A minibinder for a Zhouia FMN-binding protein, swap by swap

The target was a pyridoxamine 5'-phosphate oxidase Alr4036 family FMN-binding domain-containing protein from Zhouia, or possibly one domain of it: MIPDILEIIKTELTKGTTVEGHPFRLCAMATVGINHTARIRTVVLRDVDENLNLTFYTDKRTKKITHIRENKNVSLLFYHPGIRTQLRIEGFAMIEENESVIQDLWSKIHKDAQKDYTSAEAPGTKIGDPDFITHLEDEHYFTVIRVLSQKIDYFELKPKKHVRAAFSFEDGYKWNGTFLVP

The starting binder was a 64-residue minibinder: GPIFPEFKDVTQKQVDEIVAIAKQYPNARVVGVYPSALSKKVAKTEEEKPYNVVVPIRLPDDLQ

Co-folded model of the target and the binder:
Amino acid sequence: MIPDILEIIKTELTKGTTVEGHPFRLCAMATVGINHTARIRTVVLRDVDENLNLTFYTDKRTKKITHIRENKNVSLLFYHPGIRTQLRIEGFAMIEENESVIQDLWSKIHKDAQKDYTSAEAPGTKIGDPDFITHLEDEHYFTVIRVLSQKIDYFELKPKKHVRAAFSFEDGYKWNGTFLVP
Amino acid sequence: GPIFPEFKDVTQKQVDEIVAIAKQYPNARVVGVYPSALSKKVAKTEEEKPYNVVVPIRLPDDLQ
């Protein structure tokens, strides 16, 4: 039933943030690039709130940040091979501006993982040797993306009966769902 | 790109008021309600839990 599918979505997204090795840890994030190009990359799911808003971490120098500042529309694609389930989420990306929130989250990141945000050159910069990357000691480019989820497309592959459902966020309070033809 | 105004650190009662007001304007829509950064530090009841509310709004023509 539709409420049961919404609970599966909530449960599996939450497991993506809490259970080691869960496939919803990673998703593809599509952004609108310059000149309306399609741009996509893998991102790591960090948090899910009660309204299914999602949190991701990134380096503020990345192209996805530039894209989001110009066009807040994003799409996310998750796939769980164990339950043969695709989840597509469309929403608006907001960049966290509260420095105390950023610093609090930064302080909780393990030192090994902090290096993802401290390279002297921006991610995507050409280099001659991957072994020679300079990292800053007292500076970081860590930033936080919050996705305000607006629509969810759930697609479960079953041998004889696929299940597809769409959900829309309404009035700031609730998700309304309906079945779709697979 | 467009700016999404936020009402920060509001109570659940204020969320309900914002939603009710937004429904009076066909070009306004609440697109996000999420716990504020203060929610775990200050809220002792659900009524005290602070939220941020995101509302892209356009003024009615009669206010221009």
């Amino acid at each position: 039933m539709i409420p049961d599918i919404l609970e599966i979505i909530k449960t599996e997204l939450t497991k993506g943030t809490t259970v080691e090795g869960h496939p919803f840890r990673l998703c593809a994030m599509a952004t609108v690039g310059i000149n309306h190009t399609a741009r996509i990359r893998t991102v790591v799911l960090r948090d899910v709130d009660e309204n299914l808003n999602l949190t991701f971490y990134t380096d503020k120098r990345t192209k996805k940040i530039t894209h989001i500042r110009e066009n807040k529309n994003v799409s996310l694609l998750f796939y769980h091979p164990g339950i043969r389930t695709q989840l597509r989420i469309e929403g608006f990306a907001m960049i966290e501006e509260n420095e105390s929130v950023i610093q609090d989250l930064w302080s909780k990141i393990h030192k090994d993982a902090q290096k993802d945000y401290t390279s002297a050159e921006a991610p995507g910069t050409k280099i001659g040797d991957p072994d020679f990357i300079t990292h800053l000691e007292d500076e970081h480019y860590f930033t936080v993306i919050r996705v305000l989820s607006q629509k969810i497309d759930y697609f479960e592959l079953k041998p004889k009966k696929h299940v597809r459902a769409a959900f829309s966020f309404e009035d700031g309070y609730k998700w309304n769902g309906t079945f779709l033809v697979p | 790109g467009p700016i999404f105004p936020e009402f920060k650190d509001v109570t659940q009662k204020q969320v309900d008021e914002i939603v009710a007001i937004a429904k009076q304007y066909p070009n306004a829509r609440v697109v996000g309600v999420y716990p504020s950064a203060l929610s775990k530090k200050v809220a002792k009841t659900e009524e005290e839990k602070p939220y941020n509310v995101v509302v892209p709004i356009r003024l009615p023509d009669d206010l221009q």

The site spanned the target's strands and nearby loops. Target F92, M94 and L148 offered a nonpolar surface, bordered by polar D49, R146 and Q150. The binder's second strand made backbone hydrogen bonds to target N51, N53 and Q150, while its first helix lay against target D171 and Y173.

All structures and effects on binding here were a prediction model's presumably reasonable guesses, not measurements. Each design applied several swaps to the template, meaning the best binder so far.

1. The first design combined A20E, P50L and P56V, in the binder's first helix, a loop and the third strand. None of the old residues had steady contact with the target. The variant was predicted to bind far better and became the template. The new residues made no steady contact either, and binder K49 lost its salt bridge to target E50, so the contacts did not explain the gain. Proline lacks a backbone NH and suits strands poorly, so P56V may have helped the fold, though no swap was tested alone.

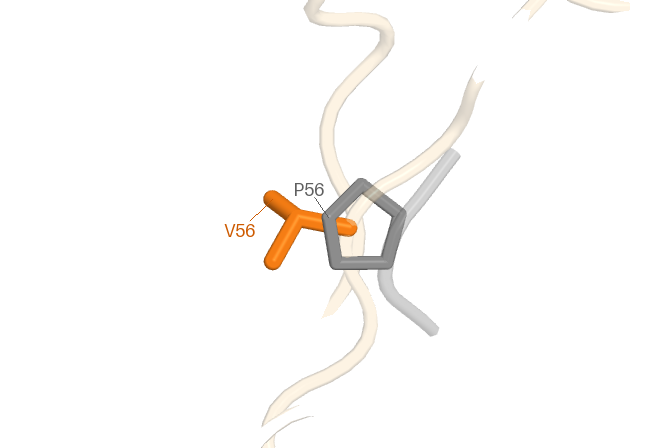
P56V is shown with the old side chain gray and the new one orange; target residues, blue in close-ups, are too distant to appear here. Dashes in these pictures mark polar contacts in a single prediction; the text counts only contacts that most of the models share.

2. Next came F4W, V30T and V54W. Loop residue F4 had rested on target K72, F92 and M94, second-strand V30 on target G172, and third-strand V54 on target L148. Applied to the template, the swaps disfavored predicted binding and were dropped. All those contacts survived, and W54 also reached target M94. The tryptophans may have fitted awkwardly, or threonine's hydroxyl may have been poorly satisfied.

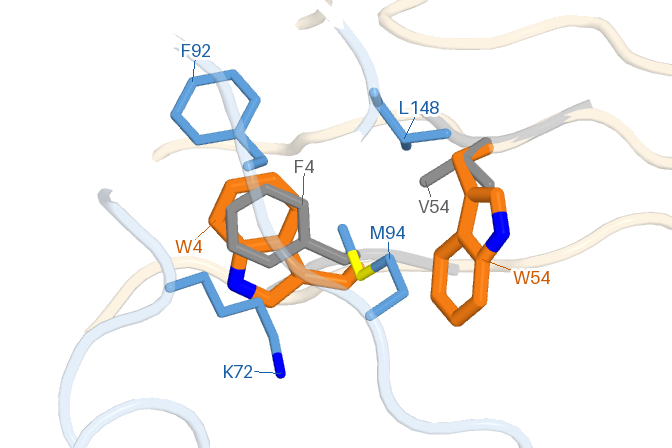
F4W and V54W are shown with target K72, F92, M94 and L148.

3. This design carried D16L, Y34Q and P35E. Helical D16 had hydrogen-bonded to target Y173. In the second strand, Y34 had lain against target R146 and L148, hydrogen-bonding to the arginine, and P35 had touched target D49. The computed affinity declined. Q34 hydrogen-bonded to target D49 and R146 and met N53 but left L148, while L16 and E35 found no steady partner. The new polar contacts probably could not repay those lost.

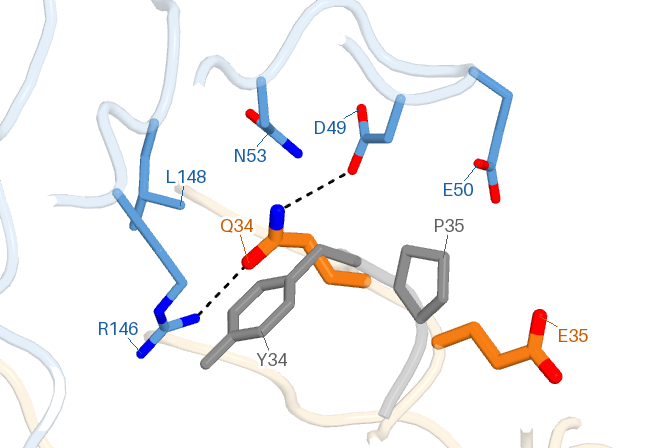
Y34Q and P35E are shown with target D49, E50, N53, R146 and L148.

4. K23N, P35Y and V54F replaced a first-helix lysine touching target D171, the proline on target D49 and the valine on target L148. Had they been adopted, the target would have been held far more weakly, by prediction. The binder could not be placed reliably, so the cause stayed unclear, although the added rings may have crowded the interface.

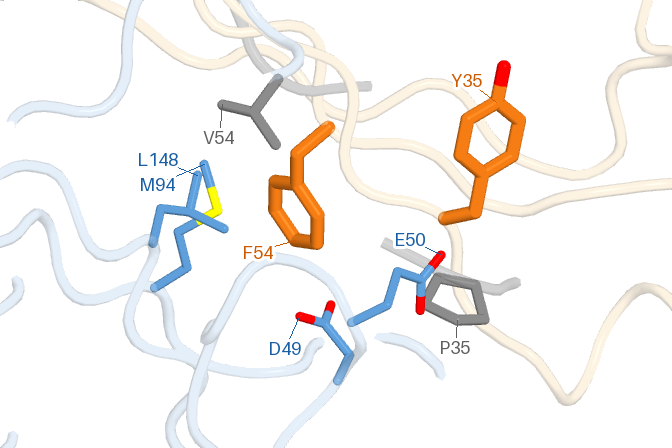
P35Y and V54F are shown with target D49, E50, M94 and L148.

5. V15Y was paired with Y34Q. Helical V15 had leaned on target Y173, and Y34 on target R146 and L148. In this mutant, predicted binding was greatly diminished. Y15 stayed on target Y173 and hydrogen-bonded to the backbone of G172, while Q34 engaged target D49 and N53. Losing the ring at position 34 was again a plausible cost, as was extra bulk at 15.

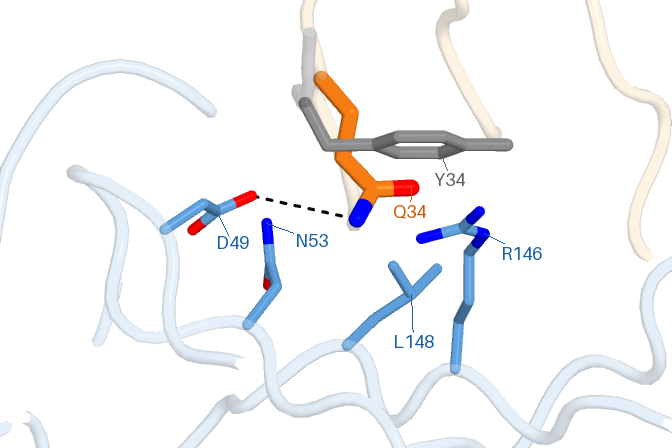
Y34Q is shown with target D49, N53, R146 and L148.

6. F4W, R29K and Y34P altered the ring on target K72, F92 and M94, a second-strand arginine hydrogen-bonded to target Q150, and the tyrosine on target R146 and L148. The variant was expected to bind far worse. W4 and P34 kept their neighbors, but the hydrogen bond to target R146 vanished and K29 only grazed target Q150. Binder V33 also lost its backbone hydrogen bond to target N53, suggesting that proline distorted the strand.

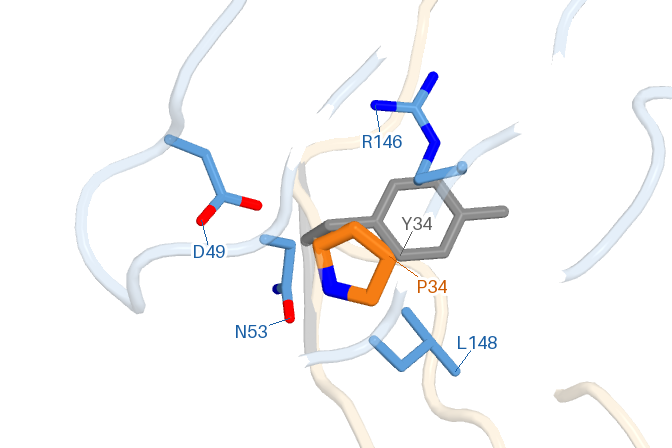
Y34P is shown with target D49, N53, R146 and L148.

7. V31M and Y34W both fell in the second strand. V31 had nestled against target F92 and Q150, with a backbone hydrogen bond to the latter, and Y34 had covered target R146 and L148. On the template, the pair strongly disfavored modelled binding. No dependable arrangement emerged, perhaps because larger side chains kept the strand from seating.

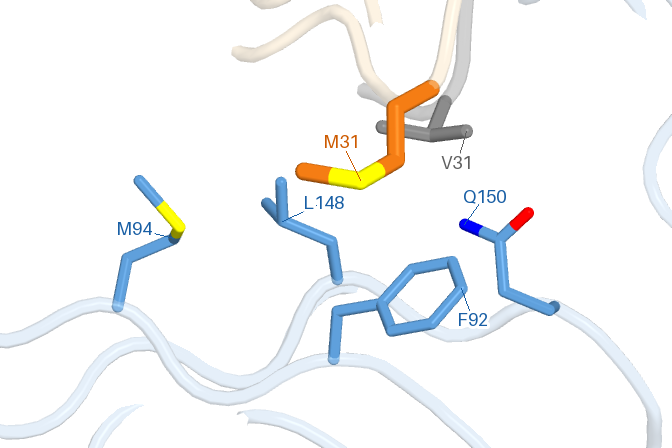
V31M is shown with target F92, M94, L148 and Q150.

8. P35T and V56M replaced the proline on target D49 and a third-strand valine with no steady partner. The predicted affinity improved, and this design became the template. T35 made no lasting contact, but M56 reached target F92. Methionine's long, flexible, nonpolar side chain suits an aromatic face and may explain the gain, though removing the proline could also have helped.

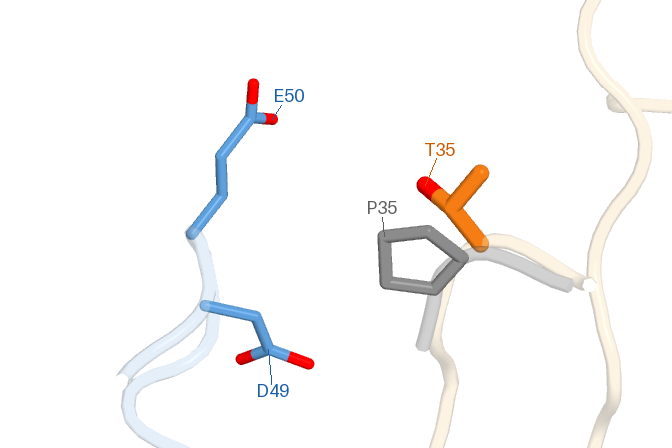
P35T is shown with target D49 and E50.

9. K23Y, V31R and V54F followed. K23 had formed a salt bridge with target D171, V31 had met target F92 and Q150, and V54 target L148. With these swaps adopted, the target would have been held far more weakly in the model. Y23 traded the salt bridge for a hydrogen bond, R31 kept valine's contacts, and F54 added target M94. However, binder R29 lost its hydrogen bond to target Q150 and binder Y34 left target L148, as though bulk had shifted the strand.

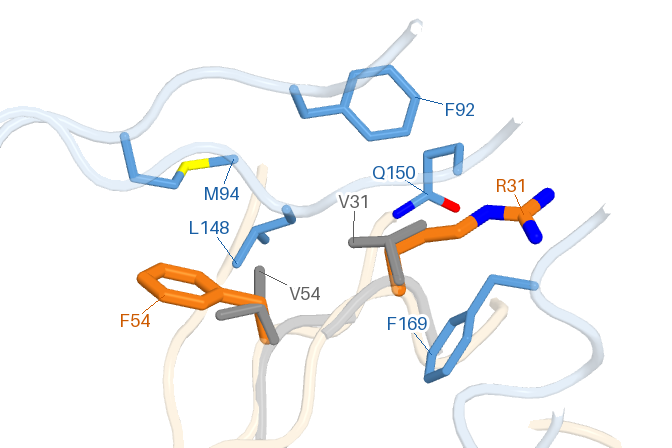
V31R and V54F are shown with target F92, M94, L148, Q150 and F169.

10. This design combined V31H, G32Y and A37Y. V31 had sat on target F92 and Q150, while neighboring G32 had only brushed target L148, and second-helix A37 target V101. The mutant's computed binding was sharply diminished, and its position was uncertain. Glycine has no side chain, so its place may have offered too little room for a ring.

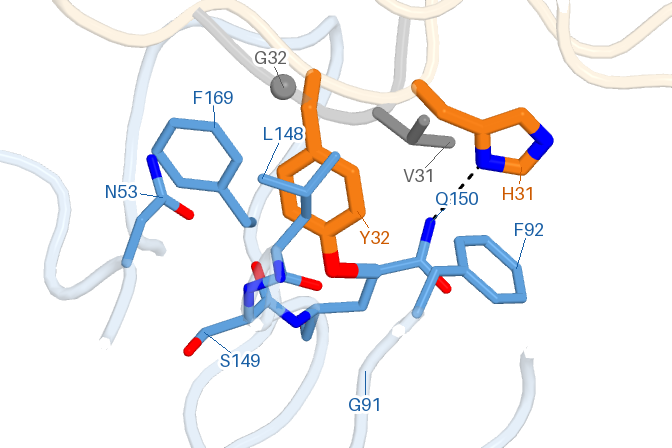
G32Y and V31H are shown with target residues including N53, F92, L148 and Q150.

11. K23R, V31F and G32A changed the lysine paired with target D171, the valine on target F92 and Q150, and the glycine near target L148. The variant was predicted to bind far worse. R23 kept the salt bridge, F31 and A32 pressed on target L148, and new contacts included a salt bridge from binder K40 to target D47. Yet binder F4 left target K72 and M94, and binder M56 left target F92. A thicker strand may have tilted the binder off that patch.

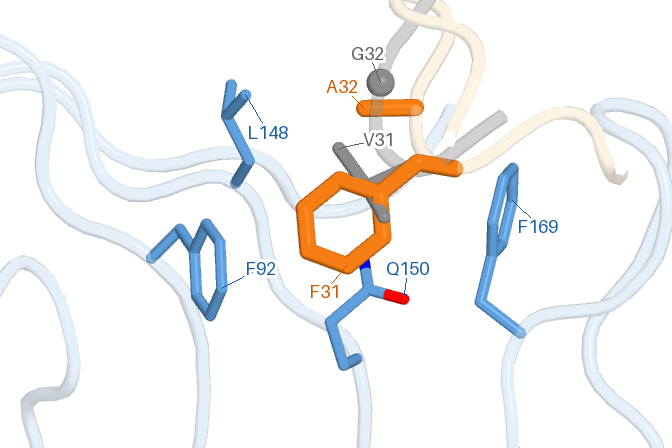
V31F and G32A are shown with target F92, L148, Q150 and F169.

12. Next were F4Y, V33S and K49R. F4 had covered target K72, F92 and M94, and loop residue K49 had skimmed target E50. Second-strand V33 had touched target G172 and made backbone hydrogen bonds to N51 and N53. Applied to the template, the swaps disfavored predicted binding. Y4 kept its partners, R49 formed a salt bridge with target E50, and S33 retained the backbone bonds. But S33 left target G172 and binder V15 left target Y173, so looser packing on that side was a likely cost.

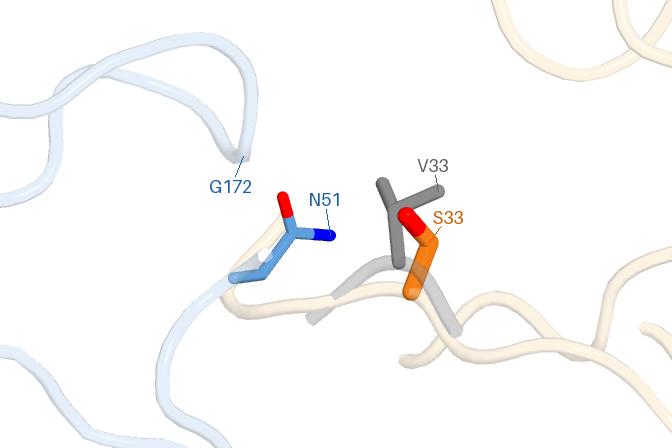
V33S is shown with target N51 and G172.

13. R29Q, V31I and K49R replaced the arginine bonded to target Q150, the valine on target F92 and Q150, and the lysine near target E50. The modelled affinity declined steeply, with no trustworthy placement to explain why. Even isoleucine's extra carbon may have been too much, or glutamine too short to stand in for arginine.

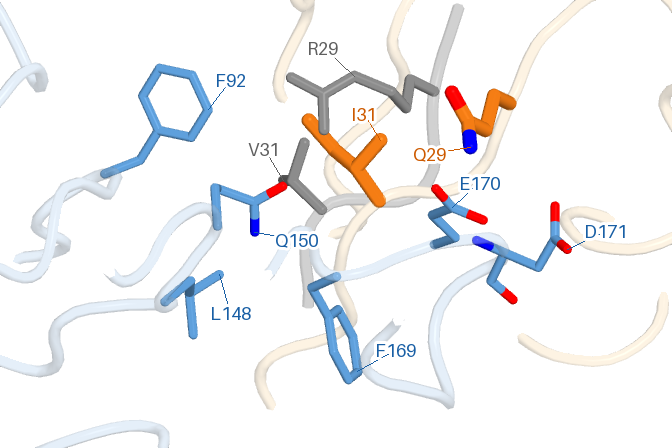
V31I and R29Q are shown with target residues including F92, L148, Q150 and F169.

14. F4D, V31W and V33H changed the ring on target K72, F92 and M94 and the valines against target F92 and G172. Had they been adopted, the predicted hold on the target would have been far weaker. The model could not settle on a complex. A charge on the nonpolar patch and crowding along the strand were both plausible causes.

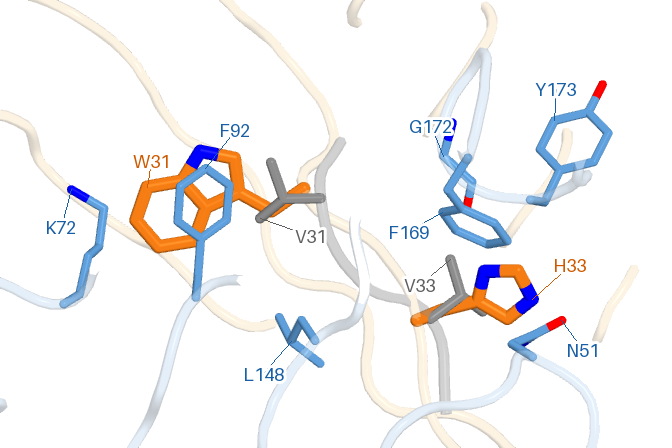
V33H and V31W are shown with target residues including N51, F92, L148 and G172.

15. V33I and Y34D altered neighbors that had touched target G172 and target R146 and L148, respectively. In this mutant, expected binding was greatly diminished. I33 kept its contacts and added target Y173, while D34 and binder E6 formed salt bridges with target R146. However, D34 lost target L148 and sat near the negative target D49, so repulsion and lost packing probably outweighed the gains.

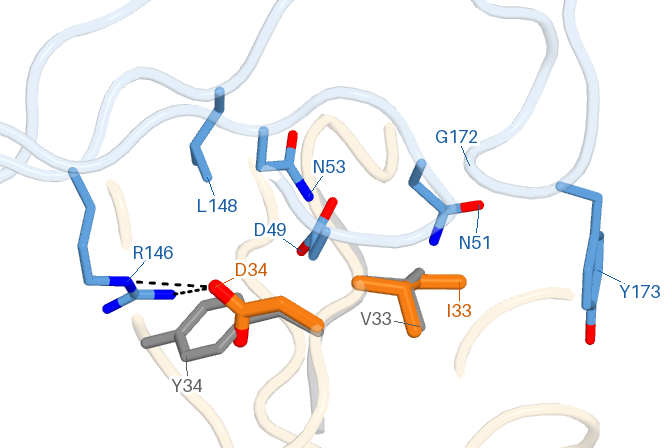
V33I and Y34D are shown with target residues including D49, R146, L148, G172 and Y173.

16. F4Y, V31Y and V33N revisited the ring on target K72, F92 and M94 and the valines against target F92 and G172. The variant was computed to bind far worse, and its contacts could not be read with confidence. Y4 had kept its partners in design 12, which cast more suspicion on the strand swaps.

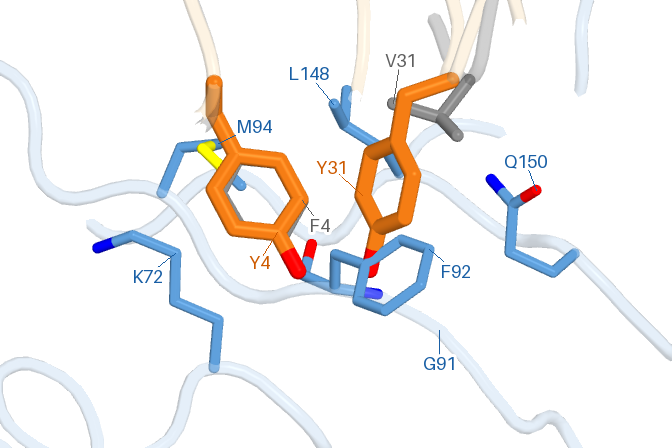
V31Y and F4Y are laid onto the template's pose, with target residues including K72, F92, M94 and Q150.

17. R29Y, V33N and Y34K replaced second-strand residues that had engaged target Q150, G172 and R146, among others. Together they strongly disfavored predicted binding. No reliable complex emerged, though a lysine beside the positive target R146 could have been repelled.

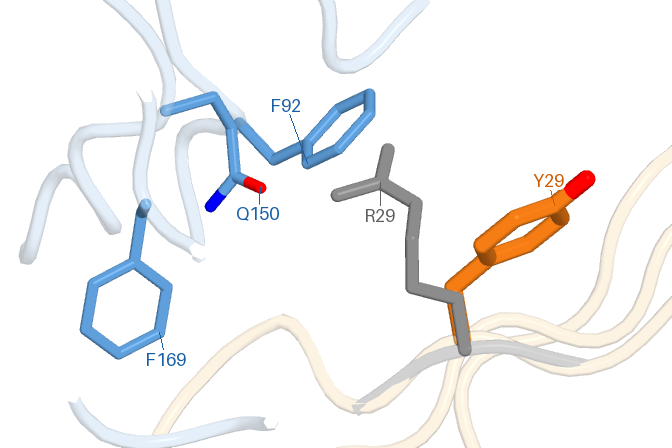
R29Y is laid onto the template's pose, with target F92, Q150 and F169.

18. V33Q, Y34W and M56Y changed the residues lying on target G172, on R146 and L148, and on F92. The predicted affinity declined. W34 and Y56 preserved the packing and Q33 the backbone bonds, but the contact with target G172 and the hydrogen bond to target R146 disappeared, as did binder D16's bond to target Y173. These losses probably added up.

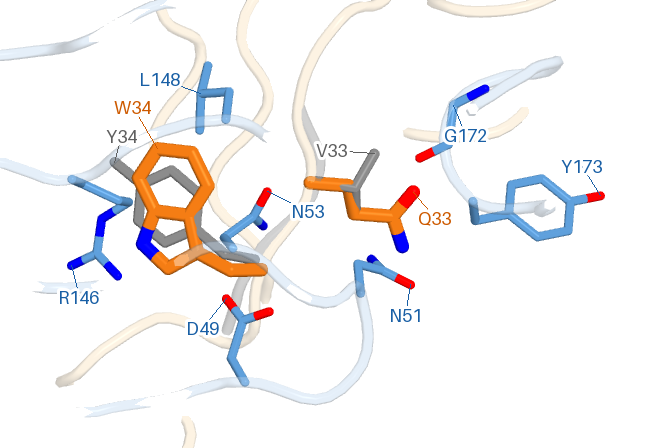
Y34W and V33Q are shown with target residues including N51, N53, R146, L148 and G172.

Design 8 was the best overall, carrying A20E, P35T, P50L and P56M (by way of valine). It had a confidently modelled interface and was predicted to bind far better than the start: GPIFPEFKDVTQKQVDEIVEIAKQYPNARVVGVYTSALSKKVAKTEEEKLYNVVVMIRLPDDLQ

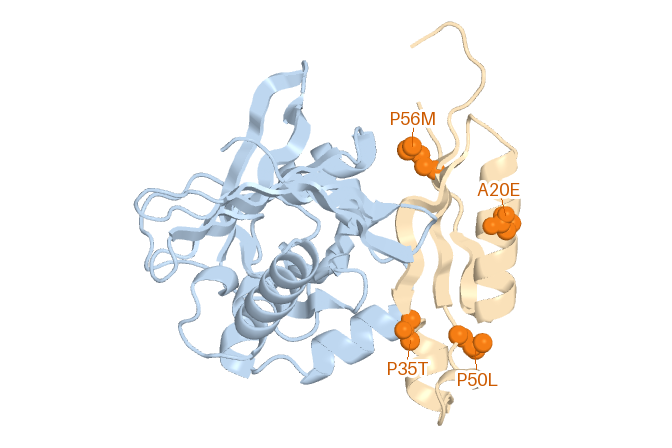
The final complex is shown with the target pale blue, the binder pale orange and the side chains that differ from the start as orange spheres.

The predictions favored a closely seated second strand, with backbone hydrogen bonds from binder V31 and V33 to target Q150, N51 and N53. They preferred compact valines at those positions, glycine between them, arginine at 29 to reach target Q150, and tyrosine at 34 to cover target L148 and hydrogen-bond to R146. Around the strand, they favored nonpolar F4, V54 and M56 on the target's F92, M94 and L148 patch. In the binder's helix, V15, D16 and V19 met target Y173, and positive K23 paired with target D171.

Because swaps always came in groups, these preferences remained inferences. Both predicted gains removed prolines, whereas every design that enlarged binder V31 fared far worse, and every one that replaced F4, V33, Y34 or V54 lost ground. The predictions therefore favored avoiding bulk at binder positions 31, 32 and 54, charge or proline at 34, and new polar contacts bought at the expense of existing packing.